Target, a CENP-V/GFA domain-containing protein from Devosiaceae: MPTLSLDETANCACGAVSLRIEGPVLSMLVCSCLDCRKATGTGHSAVILMSTDAVEISGDVKGHTRKAASGSEITRNFCPECGTPLFARTARAPLLALIPAGLFDNPDWFAPRQAIFSRTHLQWDTLNEALPQYDTYRDTGGF

Starting antibody Fv: VH: EVQLVESGGGLVQPGGSLRLSCAASGFTPRGRYFHWVRQAPGKGLEWVASIDRNEGTTYYADSVKGRFTISADTSKNTAYLQMNSLRAEDTAVYYCARGNGTRAFDYWGQGTLVTVSS VL: DIQMTQSPSSLSASVGDRVTITCRASQSVLNFLAWYQQKPGKAPKLLIYSADNLESGVPSRFSGSRSGTDFTLTISSLQPEDFATYYCQQTFIIPLTFGQGTKVEIK

Predicted starting complex, target first:
Amino acid sequence: MPTLSLDETANCACGAVSLRIEGPVLSMLVCSCLDCRKATGTGHSAVILMSTDAVEISGDVKGHTRKAASGSEITRNFCPECGTPLFARTARAPLLALIPAGLFDNPDWFAPRQAIFSRTHLQWDTLNEALPQYDTYRDTGGF
Amino acid sequence: EVQLVESGGGLVQPGGSLRLSCAASGFTPRGRYFHWVRQAPGKGLEWVASIDRNEGTTYYADSVKGRFTISADTSKNTAYLQMNSLRAEDTAVYYCARGNGTRAFDYWGQGTLVTVSS
Amino acid sequence: DIQMTQSPSSLSASVGDRVTITCRASQSVLNFLAWYQQKPGKAPKLLIYSADNLESGVPSRFSGSRSGTDFTLTISSLQPEDFATYYCQQTFIIPLTFGQGTKVEIK
């Protein structure tokens, strides 16, 4: 049950935006919902959940907000210069930040404990079969 | 050492107002939220309000929405709870709390008693 | 809103006993659940965050676990200083609701 804590800086591809990350990783997950697939351009998102307290942003970010059918909103923040996805926030859980695991240079510590929205999982997108999968579990905004 | 000190509690009549303060000292530099939690005599804990002092966004329990206003003065590392239209059921010890990157409340003040009574 | 239901409401136990307190969320809170200890006349003290992470300075006899929406606080060997009321709190979504509390009395 060791708590993973990060003490790192993650940068966008062009270096204009950096995230200073200092604190415990609260959760790790992958999501195969259509919104996550469109947001990443791949078969699933892979994110860590951190307290917003643990994340400090340097540089200008741009956000795009979508409203889910449930009425919950998600804002995905990216570097306006290079387009690198940086973090997301949801209105339902406003004290959390969702950070792409791929934003980190060395994310070997990324060990998701669950896959959500597996119902829309694509056959070519191989996930770790041992992950607990939830295809009837619905939470607004992709949680 | 991080220390939170509440003040401003006291006796007030129904329909009255009080303003609570929470001053933080020896602070953790990463805490952006102030929270208020109350506990009626002999009862459990009830979350009341939170403020994101970086963005100014406020959150309230339904039981206090429209009557209570949380605010913060970042330059003084202080949060406030303006309580209007007070009712007997608002009688409680009011705690100020903060998180330290865990989303849990790891710093608490000693509490200040608010009594709403004729 | 997410309702947090604790059980039991109170219990009596002897020094050295294993004590278990449960907390059920009315819907998923993932692992965002905290446990607090409160002694009479004092502010709550954080014991466990994120369901199973022990807060710094808390004795190792305290542990937390999760099974779906059911969460458990365990005191492996009850000590005299563990006489207190214990609260769970979901820390996932606003409002950040607490359970109603469990009073632990030493026999």

The target site has a hydrophobic patch formed by Leu26, Leu49, Pro94, Leu95 and Leu96. Around it lie Pro24, Ala54 and Phe143, along with polar Thr52, Asp53, Arg89 and Arg92. Binder residues are labelled heavy or light, and numbering is sequential along each chain.

All structures and outcomes here are computed predictions, untested by experiment. Each design is built on and compared with the working design, the best so far.

## Design 1

Problem: What do light Gln27→Lys in CDR-L1 and light Asn53→Trp in CDR-L2 do?

Solution: The design ranks far worse. Originally, light Gln27 only grazes target Arg92, and light Asn53 target Met1 and Thr3. The mutant cannot be placed reliably on the target, so contacts cannot apportion the loss.

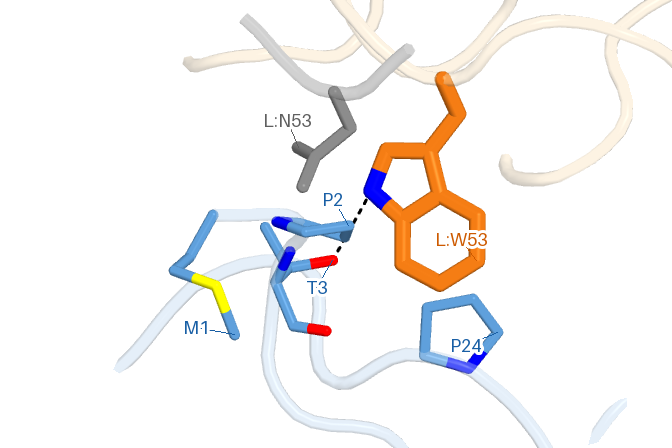
Light Asn53→Trp, old side chain gray and new orange, with target Met1, Thr3 and Pro24 in blue. These views use one predicted model apiece and draw its polar contacts as dashes; the text counts only contacts that most of the models share.

## Design 2

Problem: How does heavy Asn100→His in CDR-H3 fare?

Solution: It is predicted to weaken binding greatly. The asparagine has no lasting target contact and the mutant has no dependable binding geometry, leaving the cause unexplained.

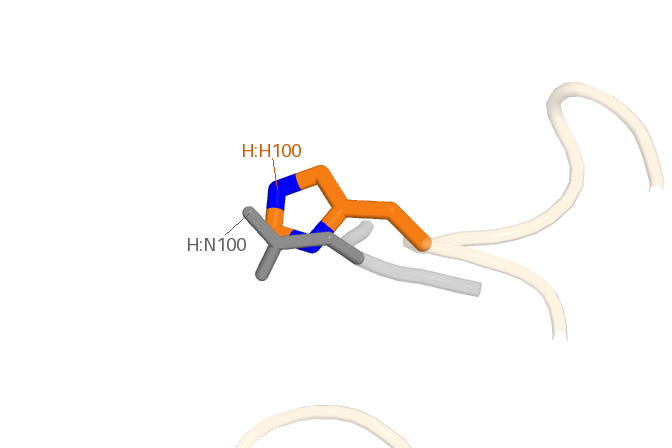
Heavy Asn100→His, with no target residue near enough to draw.

## Design 3

Problem: What follows from heavy Arg103→Pro in CDR-H3?

Solution: This is a far better predicted binder and becomes the working design. Proline keeps arginine's contacts with target Leu26 and Leu96 and adds Leu95, while heavy Tyr33 gains packing against target Pro94. A compact, uncharged ring probably suits these leucines better, and may also stiffen the loop.

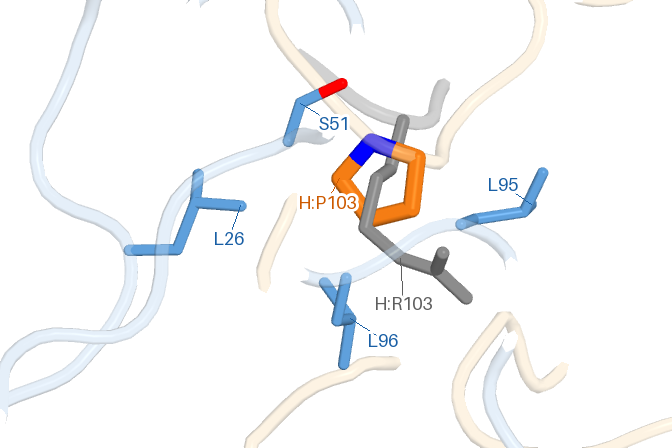
Heavy Arg103→Pro with target Leu26, Leu95 and Leu96.

## Design 4

Problem: What happens with light Ser28→His in CDR-L1 plus light Phe92→Val and Ile93→Gln in CDR-L3?

Solution: The predicted effect is negative. Light His28 keeps the hydrogen bond to the target Asp139 backbone. Light Val92 retains target Phe143 but loses Leu96 and Gly141, and light Gln93 trades contact with target Ala93 for a hydrogen bond to Arg92. Lost nonpolar packing may outweigh that bond, though no mutation is isolated.

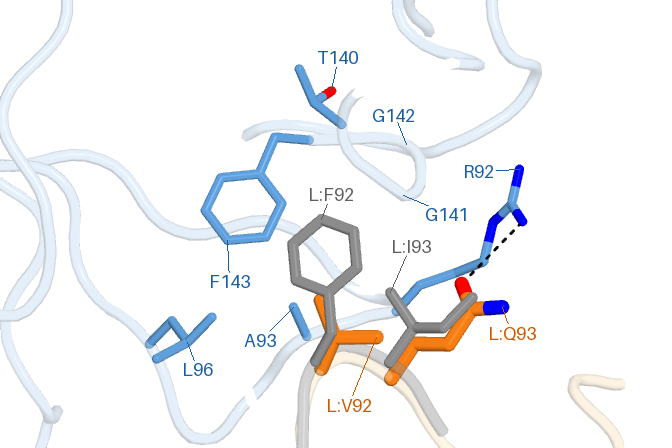
Light Phe92→Val and Ile93→Gln with target Arg92, Leu96 and Phe143.

## Design 5

Problem: How do heavy Gly99→Gln and Gly101→Leu in CDR-H3 affect the ranking?

Solution: The design ranks better, and both are carried forward. The glycines hardly reach the target. Heavy Gln99 now hydrogen-bonds to target Asp53 and rests against Leu95, while heavy Leu101 covers target Pro24, Ser51, Asp53 and Ala54. Filling this space plausibly outweighs a few contacts lost elsewhere.

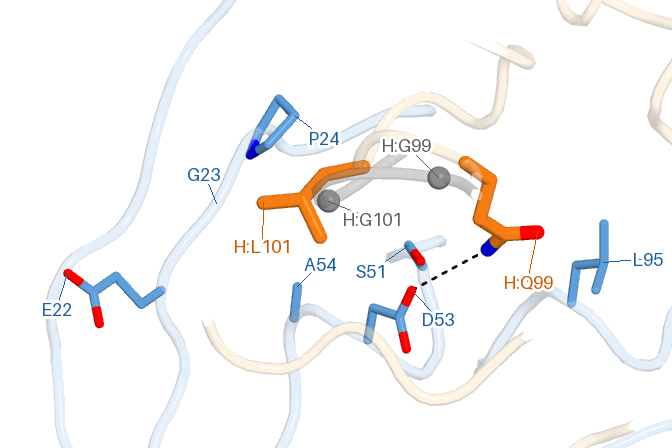
Heavy Gly99→Gln and Gly101→Leu with target Pro24, Asp53, Ala54 and Leu95.

## Design 6

Problem: What comes of heavy Tyr33→Trp in CDR-H1, heavy Thr102→Tyr in CDR-H3 and light Ile93→Val?

Solution: Together they are predicted to strengthen binding, and all join the working design. Heavy Trp33 keeps the hydrogen bond to target Thr52 and packs against Pro94 and Leu95, giving up Asp53. Heavy Tyr102 lies against target Pro24 and Leu26, where threonine merely brushes Leu26. Light Val93 keeps target Arg92 but loses Ala93. Broader aromatic coverage may explain the joint gain.

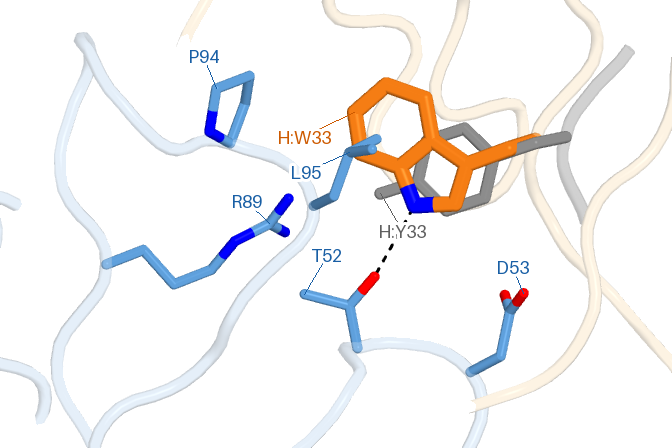
Heavy Tyr33→Trp with target Thr52, Pro94 and Leu95.

## Design 7

Problem: What do heavy Arg32→Tyr in CDR-H1 and light Ser28→Thr do?

Solution: The ranking is about the same, so the working design stands. Heavy Tyr32 removes a positive charge near target Arg89 and hydrogen-bonds to Glu56, but loses the bond to Thr52 and packing on Thr52 and Asp53. Light Thr28 adds contact with target Thr140. Gains and losses may cancel.

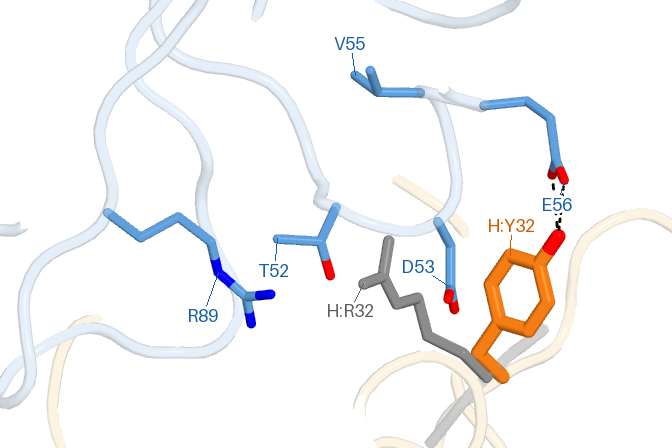
Heavy Arg32→Tyr with target Thr52, Asp53, Glu56 and Arg89.

## Design 8

Problem: How does heavy Trp33→Phe fare alongside light Thr91→Val in CDR-L3?

Solution: The pair is predicted to be harmless, but is not kept. Heavy Phe33 still covers target Pro94 and Leu95 without bonding to Thr52, suggesting that the ring matters more than the hydrogen bond. Either residue at light 91 only skims target Leu95.

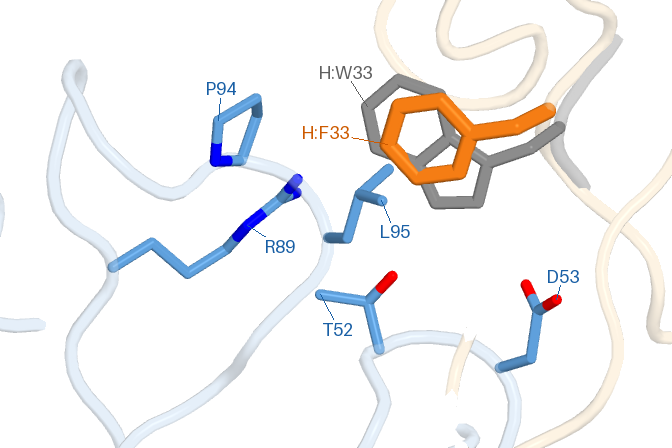
Heavy Trp33→Phe with target Thr52, Pro94 and Leu95.

## Design 9

Problem: What is the effect of heavy Pro103→Tyr with light Gln27→His and Val93→Trp?

Solution: The result is a far poorer predicted binder. Yet heavy Tyr103 adds packing on target Ser51 and Leu96 and hydrogen bonds to the target backbone, and light Trp93 reaches beyond target Arg92 to Gly141 and Gly142. Light His27 loses only marginal contacts, and light Leu96 leaves target Leu95. The contacts explain little; crowding or lost loop rigidity is possible.

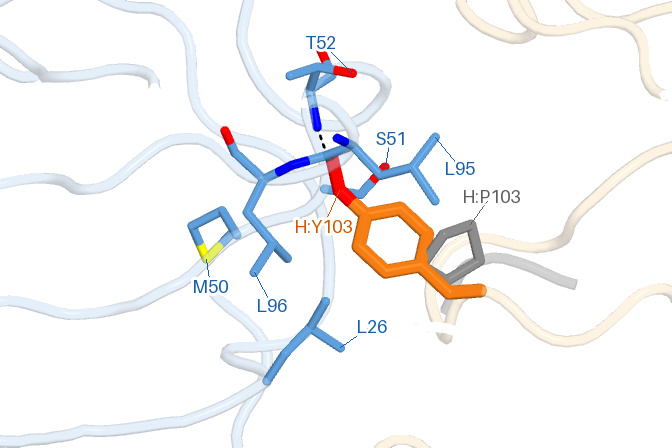
Heavy Pro103→Tyr with target Ser51, Thr52, Leu95 and Leu96.

## Design 10

Problem: What happens with heavy Trp33→Leu, Asp52→Gln and Tyr102→Met, one in each heavy CDR?

Solution: They are predicted to be harmful. Heavy Leu33 keeps target Leu95 but loses Pro94 and Thr52. Neutral heavy Gln52 forfeits the salt bridge to target Arg89, and heavy Met102 holds target Pro24 without Leu26. Any of these losses could contribute.

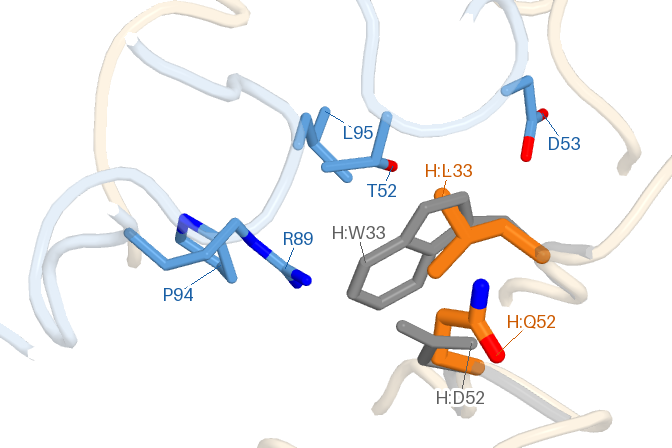
Heavy Trp33→Leu and Asp52→Gln with target Thr52, Arg89, Pro94 and Leu95.

## Design 11

Problem: Where does a design with heavy Asn100→His, Leu101→Ala and Tyr102→Asp rank?

Solution: It ranks worse. The heavy His100 backbone gains a hydrogen bond to target Ser51, but heavy Ala101 loses target Asp53 and Ala54. Heavy Asp102 gives up the packing on target Pro24 and Leu26, a nonpolar surface probably ill suited to a carboxylate.

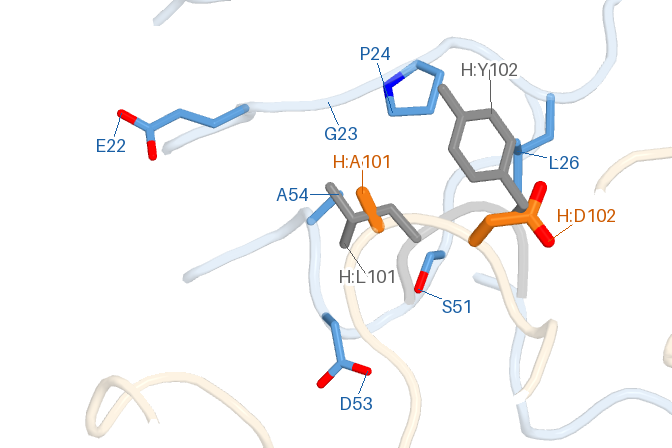
Heavy Leu101→Ala and Tyr102→Asp with target Pro24, Leu26, Asp53 and Ala54.

## Design 12

Problem: What follows when heavy Tyr102→Leu accompanies light Phe32→Tyr in CDR-L1?

Solution: The predicted effect is strongly negative. Heavy Leu102 keeps target Pro24 but loses Leu26. Light Tyr32 preserves packing on target Leu26, Leu49 and Leu96 and adds a hydrogen bond to Ser27. A hydroxyl beside leucines may be costly to desolvate, but these modest changes do not clearly explain so large a drop.

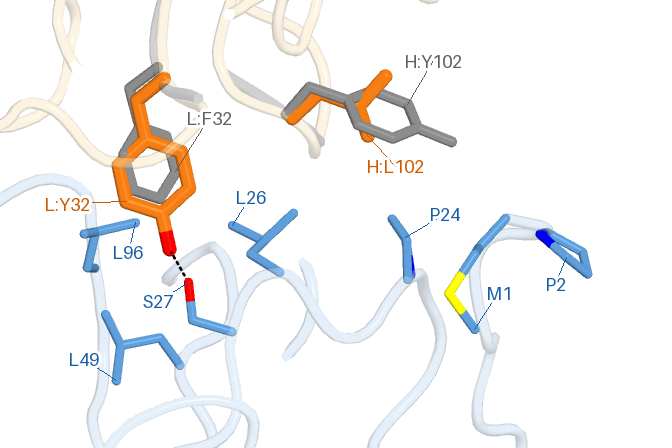
Heavy Tyr102→Leu and light Phe32→Tyr with target Pro24, Leu26, Ser27 and Leu49.

## Design 13

Problem: What do heavy Gly31→Asn in CDR-H1 and light Ser28→Asn do?

Solution: Predicted binding is essentially unchanged, and neither is kept. Heavy 31 still only grazes target Asp53. Light Asn28 loses packing on target Asp139, and heavy Gln99 its bond to target Asp53, so both contacts appear dispensable.

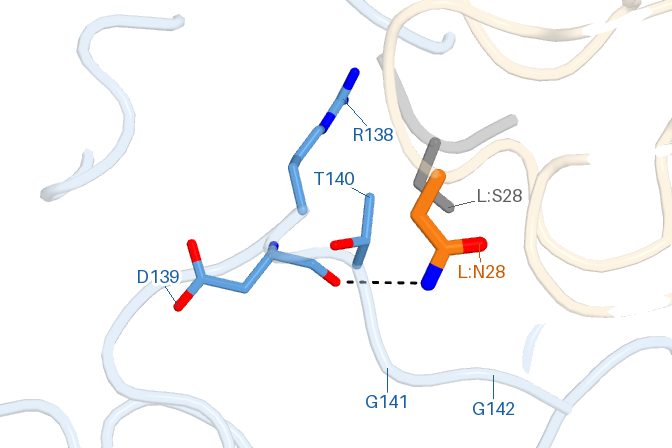
Light Ser28→Asn with target Asp139, Thr140 and Gly141.

## Design 14

Problem: How do heavy Gln99→Pro and light Asn53→Ser fare?

Solution: They rank about level with the working design, which stays. Proline cannot supply glutamine's hydrogen bond to target Asp53, and light Ser53 loses a faint contact with target Met1. This hints that heavy Leu101 matters more in Design 5, without proving it.

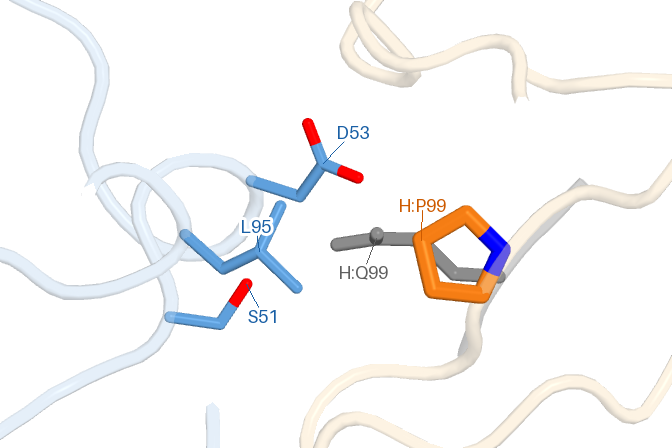
Heavy Gln99→Pro with target Ser51, Asp53 and Leu95.

## Design 15

Problem: What comes of heavy Asp52→Arg and Tyr59→Ala in CDR-H2, plus heavy Tyr102→Ser?

Solution: The predicted effect is neutral, and none is adopted. Heavy Arg52 swaps the salt bridge with target Arg89 for one with Asp53 and hydrogen-bonds to Thr52, although it sits near Arg89's like charge. Heavy Ala59 loses target Pro94, and heavy Ser102 no longer packs against target Pro24 and Leu26. New polar contacts, including a salt bridge from heavy Arg32 to target Glu56, may compensate.

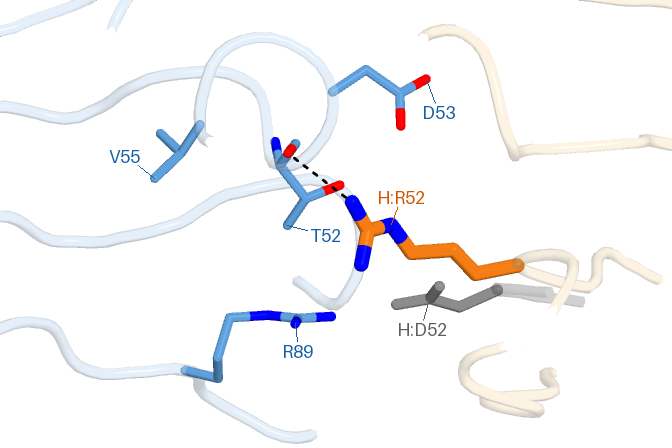
Heavy Asp52→Arg with target Thr52, Asp53 and Arg89.

## Design 16

Problem: What does heavy Trp33→Glu do alone?

Solution: It is predicted to weaken binding. Glutamate keeps target Leu95 but loses Pro94 and the Thr52 hydrogen bond, and brings negative charge close to Asp53. Lost ring packing and repulsion are the likely causes.

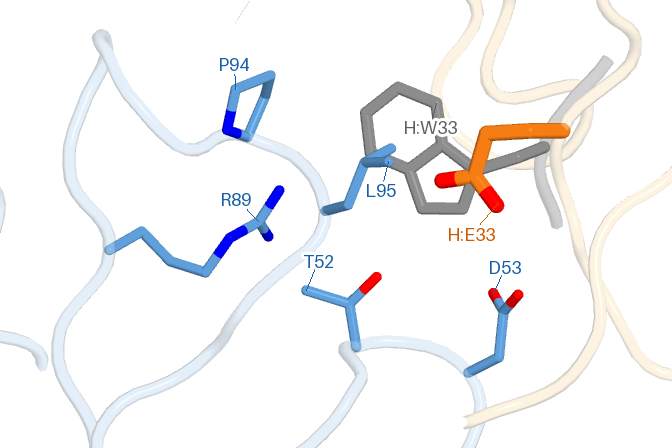
Heavy Trp33→Glu with target Thr52, Asp53, Pro94 and Leu95.

## The resulting Fv

Design 6 is the overall best, ranking far better than the start, with a confidently predicted interface. It carries heavy Tyr33→Trp, Gly99→Gln, Gly101→Leu, Thr102→Tyr and Arg103→Pro, plus light Ile93→Val.

Its sequence: VH: EVQLVESGGGLVQPGGSLRLSCAASGFTPRGRWFHWVRQAPGKGLEWVASIDRNEGTTYYADSVKGRFTISADTSKNTAYLQMNSLRAEDTAVYYCARQNLYPAFDYWGQGTLVTVSS VL: DIQMTQSPSSLSASVGDRVTITCRASQSVLNFLAWYQQKPGKAPKLLIYSADNLESGVPSRFSGSRSGTDFTLTISSLQPEDFATYYCQQTFVIPLTFGQGTKVEIK

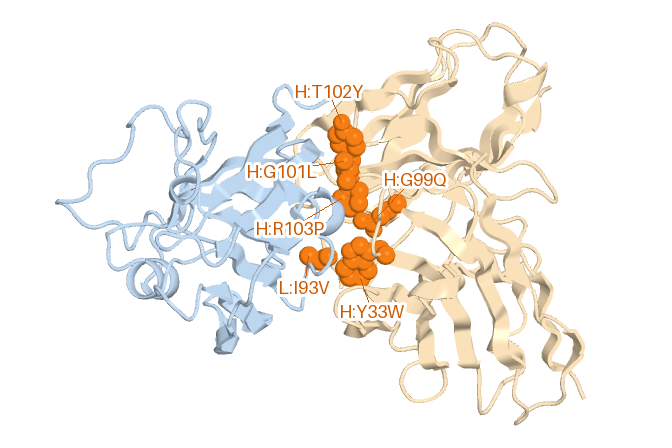
The whole final complex, target pale blue and binder pale orange, with side chains that differ from the start as orange spheres.

## What this target wants

The predictions favor nonpolar coverage of the hydrophobic patch. The clearest preferences are compact proline at heavy 103, against target Leu95, and an aromatic ring at heavy 33, over target Pro94 and Leu95.

Combined mutations suggest leucine at heavy 101 and tyrosine at heavy 102 around target Pro24, although serine at heavy 102 is tolerated alongside other changes. They also support keeping light Phe32 and Phe92 against target Leu96. At the rim, heavy Asp52 and Glu55 pair with target Arg89, while heavy 31, 32 and 99 and light 28 tolerate some variation.

The predictions disfavor glutamate at heavy 33, histidine at heavy 100 and, probably, bulky side chains at heavy 103. Extra hydrogen bonds alone are no sign of a better predicted binder.